Q: The target is an acyl carrier protein from Nocardioides sp., and the binder is a nanobody. Which surface of the target does the binder cover?
Target sequence: MTDLTVKERIRAILADHAKLGTDATALSDTDDLYSAGMTSHASVTVMLACEDEWDIEFPQQMLKKSTFSSVGAIAEALAELEITDESVAS
Starting nanobody sequence: QVQLQESGGGLVQAGDSLRLSCAASGRFIEVLEMGWFRQAPGKEREFVAASAWNGEYADSVKGRFTISRNNAKNTVYLQMNSLKPEDTAVYYCVALFYYEYSGGSSSDLLIYWGQGTQVTVSS

Modelled complex:
């Protein structure tokens, strides 16, 4: 029922906050978000939206632009914090 | 180590003005962008303003808040006019920077938050 995967929720956050020039659903998991138009301050807003979405706090070592460089990179950062499709499916 | 030092918070009445400042310091850093977020009690941190260009603002503060920056001092200012009780929050400075010696395309732009300064606007 919380029927969206982690990556689907990431794409929704990007659609709302990343200020991309393209449709976030058209991005591959590895497409570079900054090349697609996400600015540096938009990446901070995306980071905060992720923290809010999963009620987490990213550790300082993850607070860098590369962490938010793609759908895949964000998903990996979340997985390191134990936010995965398995952990949120309950 | 990078450090962000916010100042200028306090208790004021509705309609008053405050000016926040935030200085970034550290060896071998190049500060690219600075900005402000805020967090009201029981709410999520929200974007307030960024100095990346001619200033970007949240809709709720447009026309009342002005961001400016002194690049030589790596210092950003937030002039807050016509304050309202709903502006009550902890205001956090954020800096995006890289180390000058990192070089190359693998250099990563780092994100660092300040400790926050309390702004309380009473009616």
């Amino acid at each position: 029922m919380t029927d969206l995967t982690v990556k689907e929720r990431i794409r929704a956050i990007l659609a709302d906050h990343a200020k991309l020039g393209t449709d976030a659903t058209a991005l591959s998991d590895t497409d570079d978000l900054y090349s697609a138009g996400m600015t540096s301050h938009a990446s901070v807003t995306v980071m905060l939206a992720c923290e809010d979405e999963w009620d987490i706090e990213f550790p300082q070592q993850m607070l860098k632009k590369s962490t938010f460089s793609s759908v895949g990179a964000i998903a990996e950062a979340l997985a390191e914090l134990e936010i995965t499709d398995e952990s949120v499916a309950s | 180590q990078v450090q962000l030092q916010e100042s200028g918070g306090g208790l004021v009445q509705a309609g008053d003005s405050l000016r926040l400042s935030c200085a970034a310091s550290g060896r071998f850093i190049e500060v690219l962008e600075m900005g402000w977020f805020r967090q009201a009690p029981g709410k999520e941190r929200e974007f307030v303003a960024a100095s990346a260009w001619n200033g970007e603002y949240a809709d709720s503060v447009k026309g009342r808040f002005t961001i400016s920056r002194n690049n030589a001092k790596n210092t950003v200012y937030l002039q807050m006019n016509s304050l309202k009780p709903e502006d009550t929050a902890v205001y956090y400075c954020v800096a995006l920077f890289y180390y000058e010696y990192s070089g190359g395309s693998s250099s990563d732009l780092l994100i660092y938050w300040g400790q926050g300064t309390q702004v309380t606007v009473s009616s």

A: It covers a mostly helical face, running from Ser40 to Leu48 and on to Asp52, plus the stretch from Gln60 to Ser66, which includes Leu63, Lys64 and Lys65. The nanobody's framework residues Phe37, Arg45 and Trp113 lie against this helical face, all three touching target Leu48, while its CDRs reach the rest. Structures and rankings here are both computed; no affinity has been measured. Numbers run sequentially along each chain, not by an antibody scheme.

Q: The first mutant carries E56Y in CDR2 and L110D in CDR3. How does it compare with the start, which is the running best?

A: It is far inferior by the score, so the start stays. Glu56 hydrogen-bonds to target His41, and Leu110 only grazes Leu63 and Lys64. The mutant's pose is too uncertain to read new contacts. Tyr56 lacks Glu56's negative charge, which may matter beside His41, but two swaps came together.

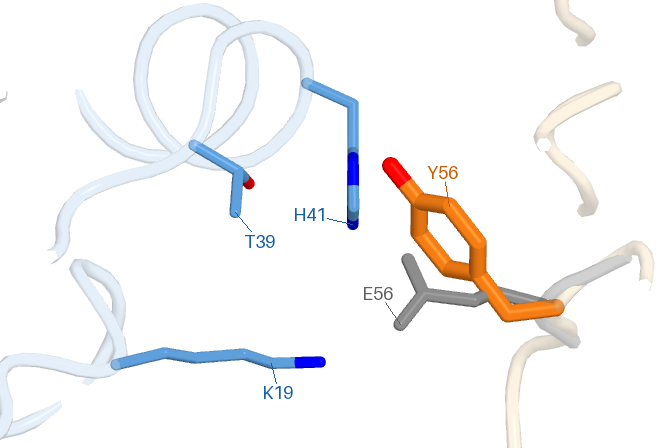
E56Y laid onto the earlier pose, old side chain gray, new one orange, with target Lys19, Thr39 and His41 in blue. The close-ups each come from a single predicted structure, whose polar contacts are dashed; the discussion ignores those that don't recur across predictions.

Q: Now L110D is paired with G104R, also in CDR3. What happens?

A: This mutant is a poorer predicted binder than the running best, which is kept. Asp110 forms a salt bridge with target Lys64, as opposite charges can. Position 104 has no steady target contact before or after. The contacts do not explain the drop.

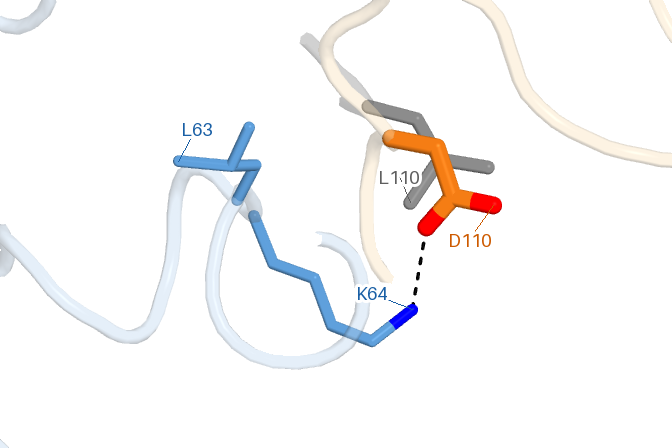
L110D beside target Leu63 and Lys64.

Q: What about E56Y with L96F and S105K, the last two in CDR3?

A: By the score it is far inferior, and nothing carries forward. Glu56 loses its place beside His41, Leu96 had rested against target Ser40, and Ser105 had no steady partner. With no reliable pose, the new side chains' contacts are unknown. Losing the charge at 56 may contribute, but the three swaps cannot be separated.

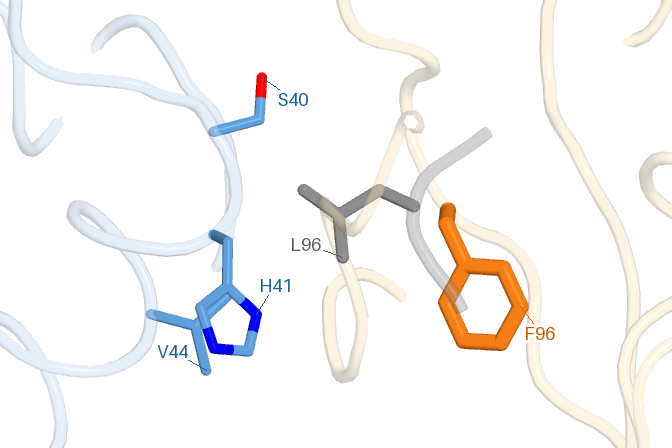
L96F near target Ser40, His41 and Val44.

Q: Next come A50S in CDR2 and D108Y and L110Y in CDR3. Where does that mutant land?

A: Far below the running best, as a much poorer predicted binder. Asp108 is a busy residue: it touches target Lys64 and Ser66 and hydrogen-bonds to Ser66's side chain and backbone. Ala50 sits against His41. The replacements have no trustworthy placement, though Tyr108 gives up a negative charge near Lys64, a plausible cost.

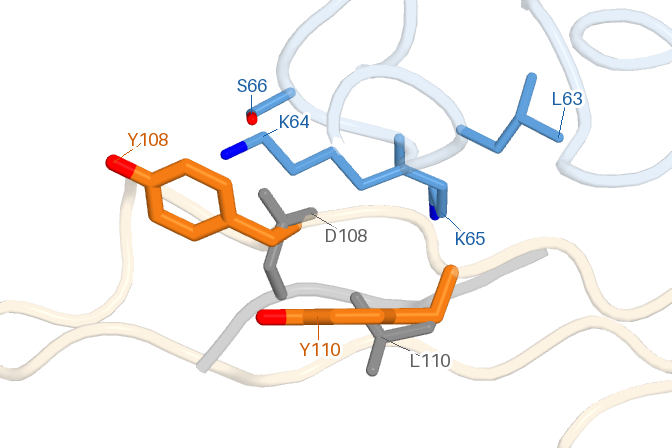
D108Y and L110Y laid onto the earlier pose, with target Leu63, Lys64, Lys65 and Ser66.

Q: Three CDR3 swaps together: D108E, L109F and I111Y. Does the running best change?

A: No, the mutant is inferior by the score, despite a richer set of contacts. Glu108 keeps all of Asp108's contacts. Phe109 still touches Lys65 and adds target Tyr34. Tyr111 keeps Ile111's contacts with Val44, Leu63 and Lys64 and its backbone hydrogen bonds to Gln60 and Leu63, then gains hydrogen bonds to Tyr34 and Ser43. The contacts leave the result unexplained; a longer list is not automatically a better interface.

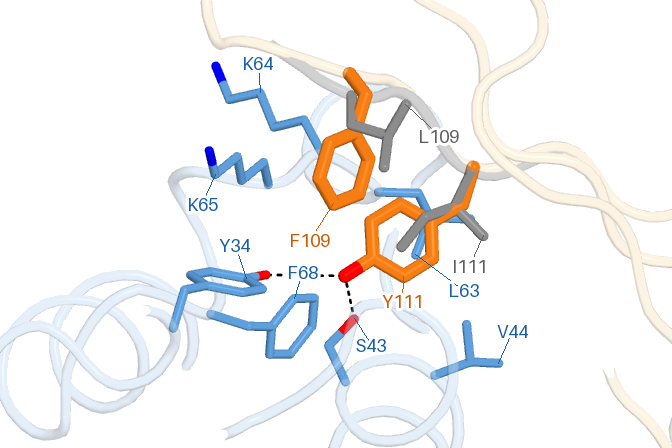
I111Y and L109F, with target Tyr34, Ser43, Val44, Leu63, Lys64, Lys65 and Phe68.

Q: And E33F in CDR1 with Y112H in CDR3?

A: That pair makes a far poorer predicted binder, so the start remains in place. Glu33 hydrogen-bonds to target Ser40, and Tyr112 lies against Gln60. No dependable pose shows what follows. Phenylalanine's side chain cannot hydrogen-bond as glutamate's does, which probably hurts at Ser40, though Y112H may share the blame.

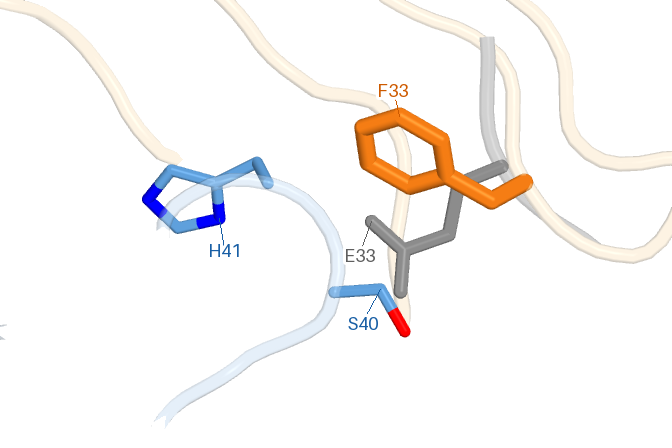
E33F near target Ser40 and His41.

Q: D108L and L110Y, both in CDR3: how does this mutant rank?

A: Far inferior to the running best by the score, and it is dropped. Asp108's hydrogen bonds to Ser66 are at stake, while Leu110 starts with little contact. The model gives no firm position for either new residue. Leucine is nonpolar and cannot replace those side-chain hydrogen bonds, a likely part of the loss.

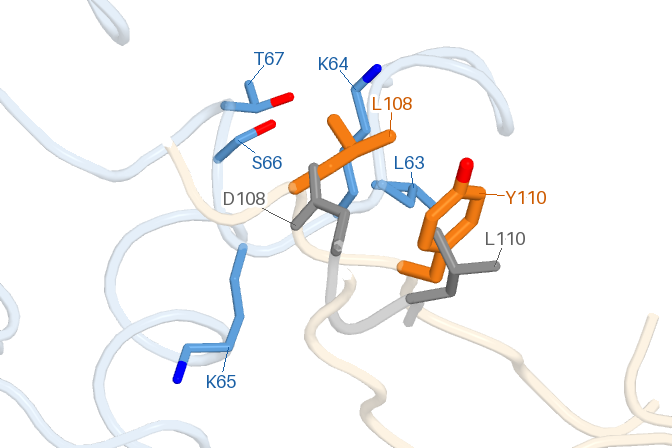
D108L and L110Y laid onto the earlier pose, with target Leu63, Lys64, Lys65, Ser66 and Thr67.

Q: What do E56P in CDR2 and L96Y in CDR3 do?

A: They give a much poorer predicted binder, and the running best is unchanged. Glu56 had held His41 and Leu96 had met Ser40; neither replacement can be placed with confidence. Proline's side chain offers no charge or hydrogen bond to His41, which may be one cause. L96Y's share is unknown.

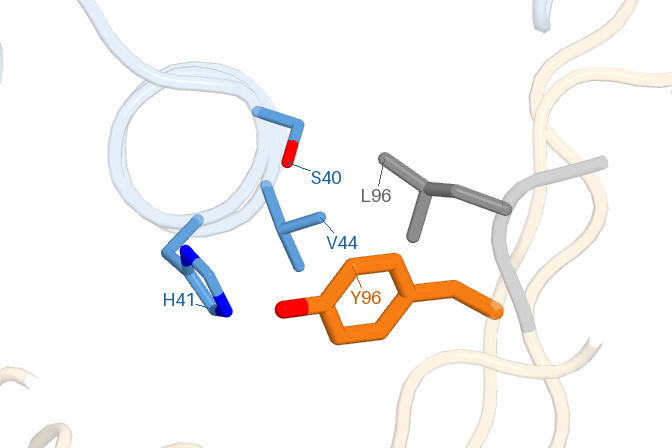
L96Y near target Ser40, His41 and Val44.

Q: Try A50R in CDR2 with D108E and L110V in CDR3. Better or worse?

A: Far worse by the score; the start is kept. Arg50 replaces a small alanine that rests on His41, Glu108 retains the acid's charge, and Val110 trims a side chain with little contact. The pose is unreliable, so contacts are no guide. Arginine's bulk at 50 may be hard to fit, but that is only a guess among three swaps.

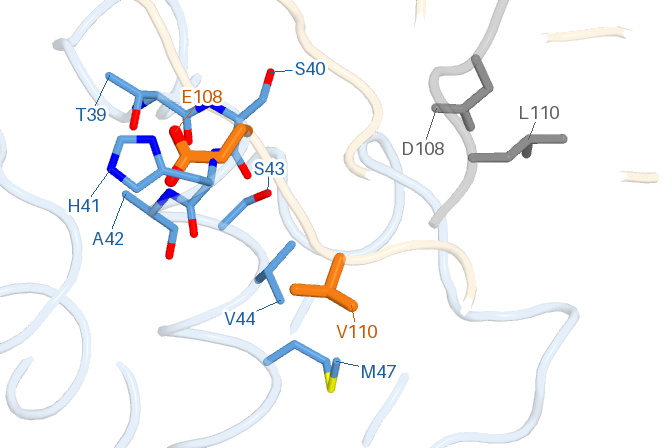
D108E and L110V laid onto the earlier pose, with target residues from Thr39 to Val44 and Met47.

Q: A50T in CDR2 and D108Q in CDR3 are next. What is the outcome?

A: The mutant is far inferior by the score and is not carried forward. Ala50's contact with His41 and Asp108's with Lys64 and Ser66 are both put at risk, and no clear pose shows what replaces them. Glutamine is polar but neutral, so the lost charge near Lys64 may count.

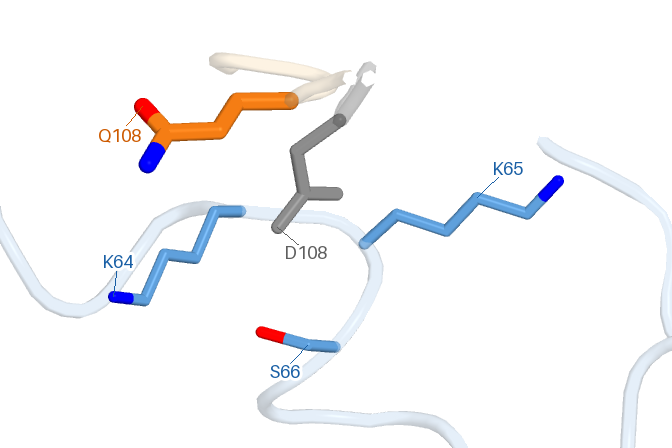
D108Q near target Lys64, Lys65 and Ser66.

Q: How does CDR3 take L96P, D108G and L110P together?

A: As a predicted binder it is much poorer than the running best, which stands. The swaps affect Leu96 at Ser40, Asp108 at Lys64 and Ser66, and the lightly engaged Leu110. The modelled placement is not dependable. Glycine has no side chain to make Asp108's hydrogen bonds, a probable cost, though the two prolines are not ruled out.

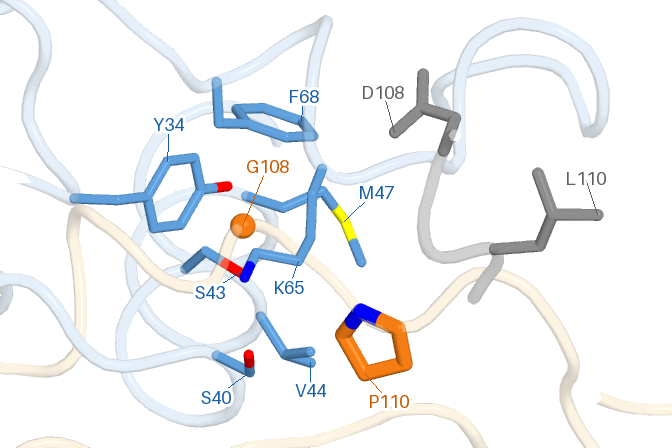
D108G and L110P laid onto the earlier pose, with target Tyr34, Ser40, Ser43, Val44, Met47, Lys65 and Phe68.

Q: D108E returns, now with I111V and Y112F, all in CDR3. Does it hold up?

A: It ranks far below the running best, so all three swaps are set aside. Ile111 covers Val44, Leu63 and Lys64, and Tyr112 covers Gln60. The new contacts cannot be read from so uncertain a pose. Valine is smaller than isoleucine and may cover less, but the result belongs to the trio.

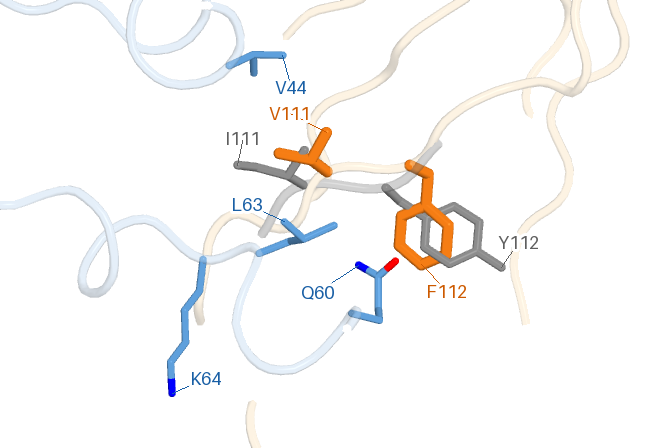
I111V and Y112F, with target Val44, Gln60, Leu63 and Lys64.

Q: What of A52F in CDR2 with I111L and Y112T in CDR3?

A: Again the score puts the mutant far behind, and the start is retained. Ala52 had no steady target contact, unlike Ile111 and Tyr112. Where the replacements sit is unclear. Threonine is much smaller than tyrosine and probably covers Gln60 less well, yet either other swap could matter too.

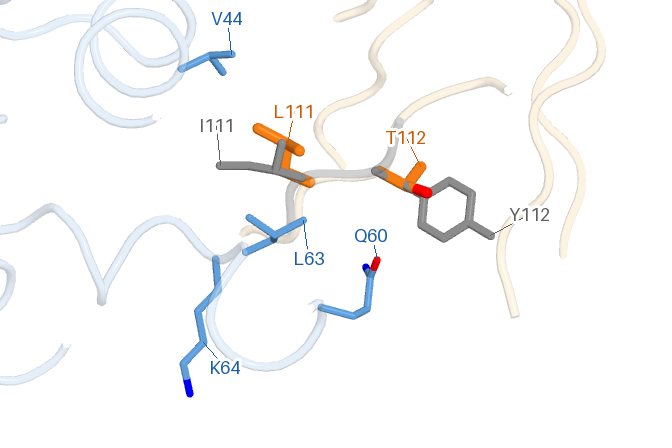
I111L and Y112T, with target Val44, Gln60, Leu63 and Lys64.

Q: E56S in CDR2 goes with L109E in CDR3. Where does this one fall?

A: It is inferior by the score, and the running best stays. Ser56 no longer has a steady target contact, so the hydrogen bond to His41 is gone. Glu109 keeps both the backbone pairing and the side-chain contact with Lys65. Serine's short, neutral side chain may be the weaker point, though L109E is not cleared.

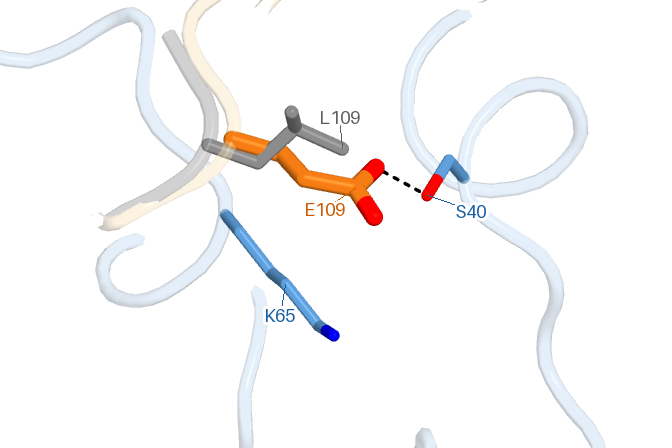
L109E near target Ser40 and Lys65.

Q: Then E56Q in CDR2 with I111L in CDR3?

A: This is a far poorer predicted binder than the start, which is still the design to beat. Glu56 served His41, and Ile111 served Val44, Leu63 and Lys64. No trusted pose shows their successors' contacts. Glutamine is close to glutamate in size but lacks its charge, a possible cost; leucine's effect is not isolated.

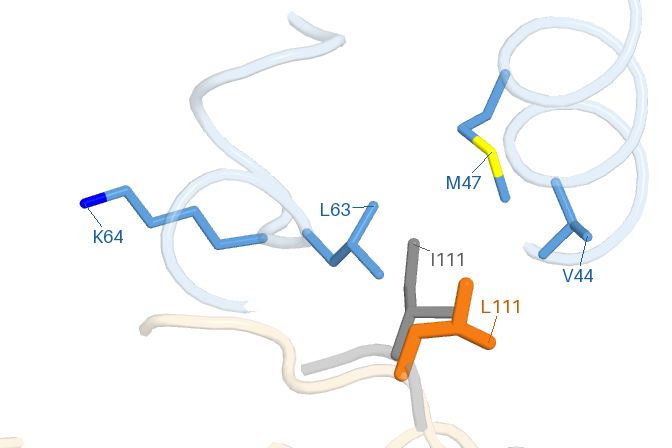
I111L, with target Val44, Met47, Leu63 and Lys64.

Q: Consider L96R, D108F and I111V, all in CDR3. What does the score say?

A: It says far inferior, and none of the swaps is kept. They replace the residues facing Ser40, Lys64 with Ser66, and Val44 with Leu63. The mutant's own contacts are undetermined. Phe108 has neither the charge nor the hydrogen-bonding groups of Asp108, which likely hurts, but the other two swaps are confounded with it.

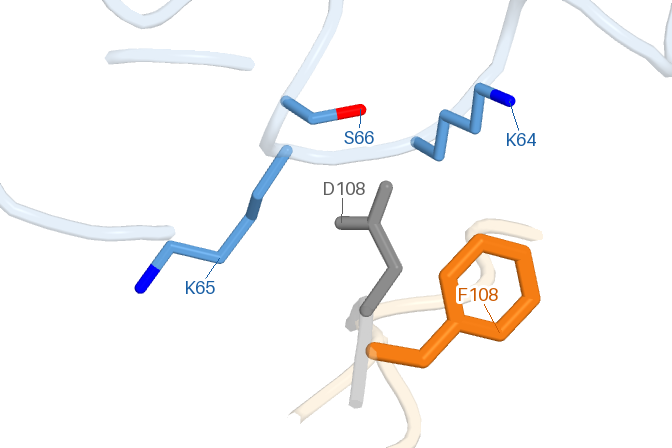
D108F laid onto the earlier pose, with target Lys64, Lys65 and Ser66.

Q: L96F comes back, this time with its CDR3 neighbour swap F97I. How does the pair do?

A: It is far superior by the score and becomes the running best, with both swaps carried forward. Leu96 touched only Ser40; Phe96 touches Ser40, His41, Val44 and Lys65. Position 97 has no steady target contact either way. Phenylalanine's larger aromatic side chain plausibly covers more of the surface, but F97I has not been tested apart.

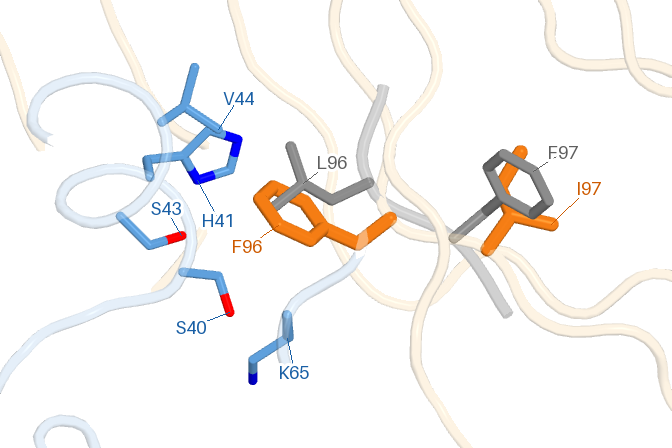
L96F and F97I, with target Ser40, His41, Ser43, Val44 and Lys65.

Q: On that new running best, try L32E in CDR1 with L109A and L110D in CDR3.

A: The mutant is a better predicted binder and takes over as the running best, keeping all three swaps. Glu32, where leucine had no steady contact, forms a salt bridge with Lys65. Asp110 forms one with Lys64, and Ala109 keeps the backbone pairing and contact with Lys65. Acids facing two lysines probably help, though the gain cannot be divided among the swaps.

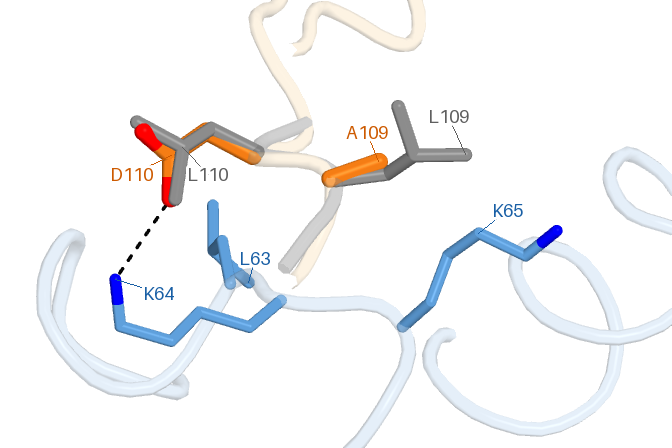
L109A and L110D, with target Leu63, Lys64 and Lys65.

Q: From there, F96I and D108W change two more CDR3 positions. What follows?

A: The mutant is inferior by the score, so Phe96 and Asp108 stay. Ile96 keeps Ser40 and Lys65 but loses Val44. Trp108 has no steady target contact, giving up Asp108's hydrogen bonds to Ser66 and the Lys65 backbone. Elsewhere, Asp110's salt bridge and Ile111's backbone bond to Gln60 disappear, while Glu32 gains a hydrogen bond to Ser40 and Ser106 one to Lys65. Tryptophan's lack of negative charge near the lysines may weigh against it.

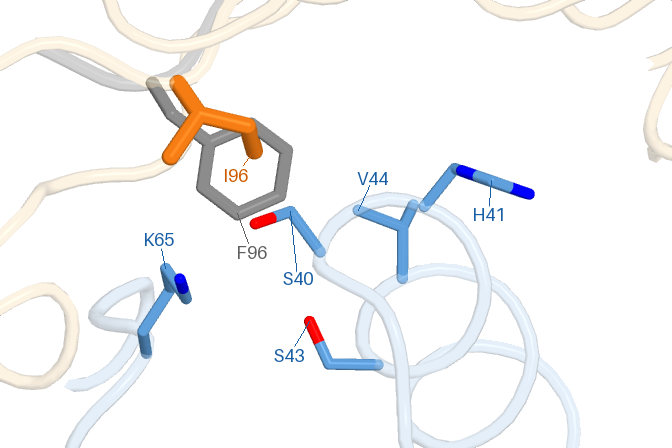
F96I, with target Ser40, His41, Ser43, Val44 and Lys65.

Q: Which design is the overall best, and what separates it from the start?

A: It is the mutant that added L32E, L109A and L110D to L96F and F97I. Those five swaps make it far superior to the start by the score, with a confident predicted interface.
Final nanobody sequence: QVQLQESGGGLVQAGDSLRLSCAASGRFIEVEEMGWFRQAPGKEREFVAASAWNGEYADSVKGRFTISRNNAKNTVYLQMNSLKPEDTAVYYCVAFIYYEYSGGSSSDADIYWGQGTQVTVSS

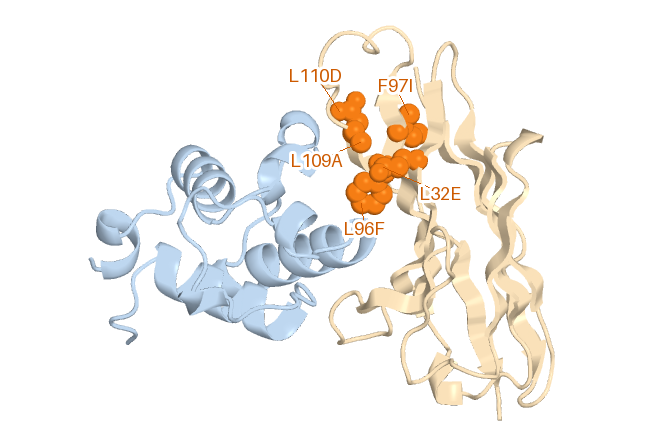
The whole final complex, target pale blue and binder pale orange, with the side chains that differ from the start as orange spheres.

Q: So what does this target want from a binder?

A: The predictions favor acids facing the lysines: Glu32 toward Lys65, Asp110 toward Lys64, and Asp108 held beside Lys64 and Ser66. Every mutant that changes Asp108 ranks lower, even with glutamate, though always alongside other swaps. L110D appears in losing mutants too, so its salt bridge alone does not secure a gain.

At 96, a large aromatic side chain, phenylalanine, is favored over Ser40, Val44 and Lys65, although it also appears in one losing combination. Nonpolar Ile111 is worth keeping against Leu63 and Lys64, as is Glu33 for its hydrogen bond to Ser40. Position 109 tolerates a small alanine because its backbone pairing with Lys65 remains. Framework residues Phe37, Arg45, Phe47 and Trp113 cover the helical face, but no swap tests them.

The predictions advise against uncharged residues at 108 and against replacing Glu56, with doubt: each swap at 56 came with others, and the final interface lists no contact for it. Swaps at Ala50 and Tyr112 also appear only in losing mutants, never alone. More contacts, by themselves, are no guarantee of a better score.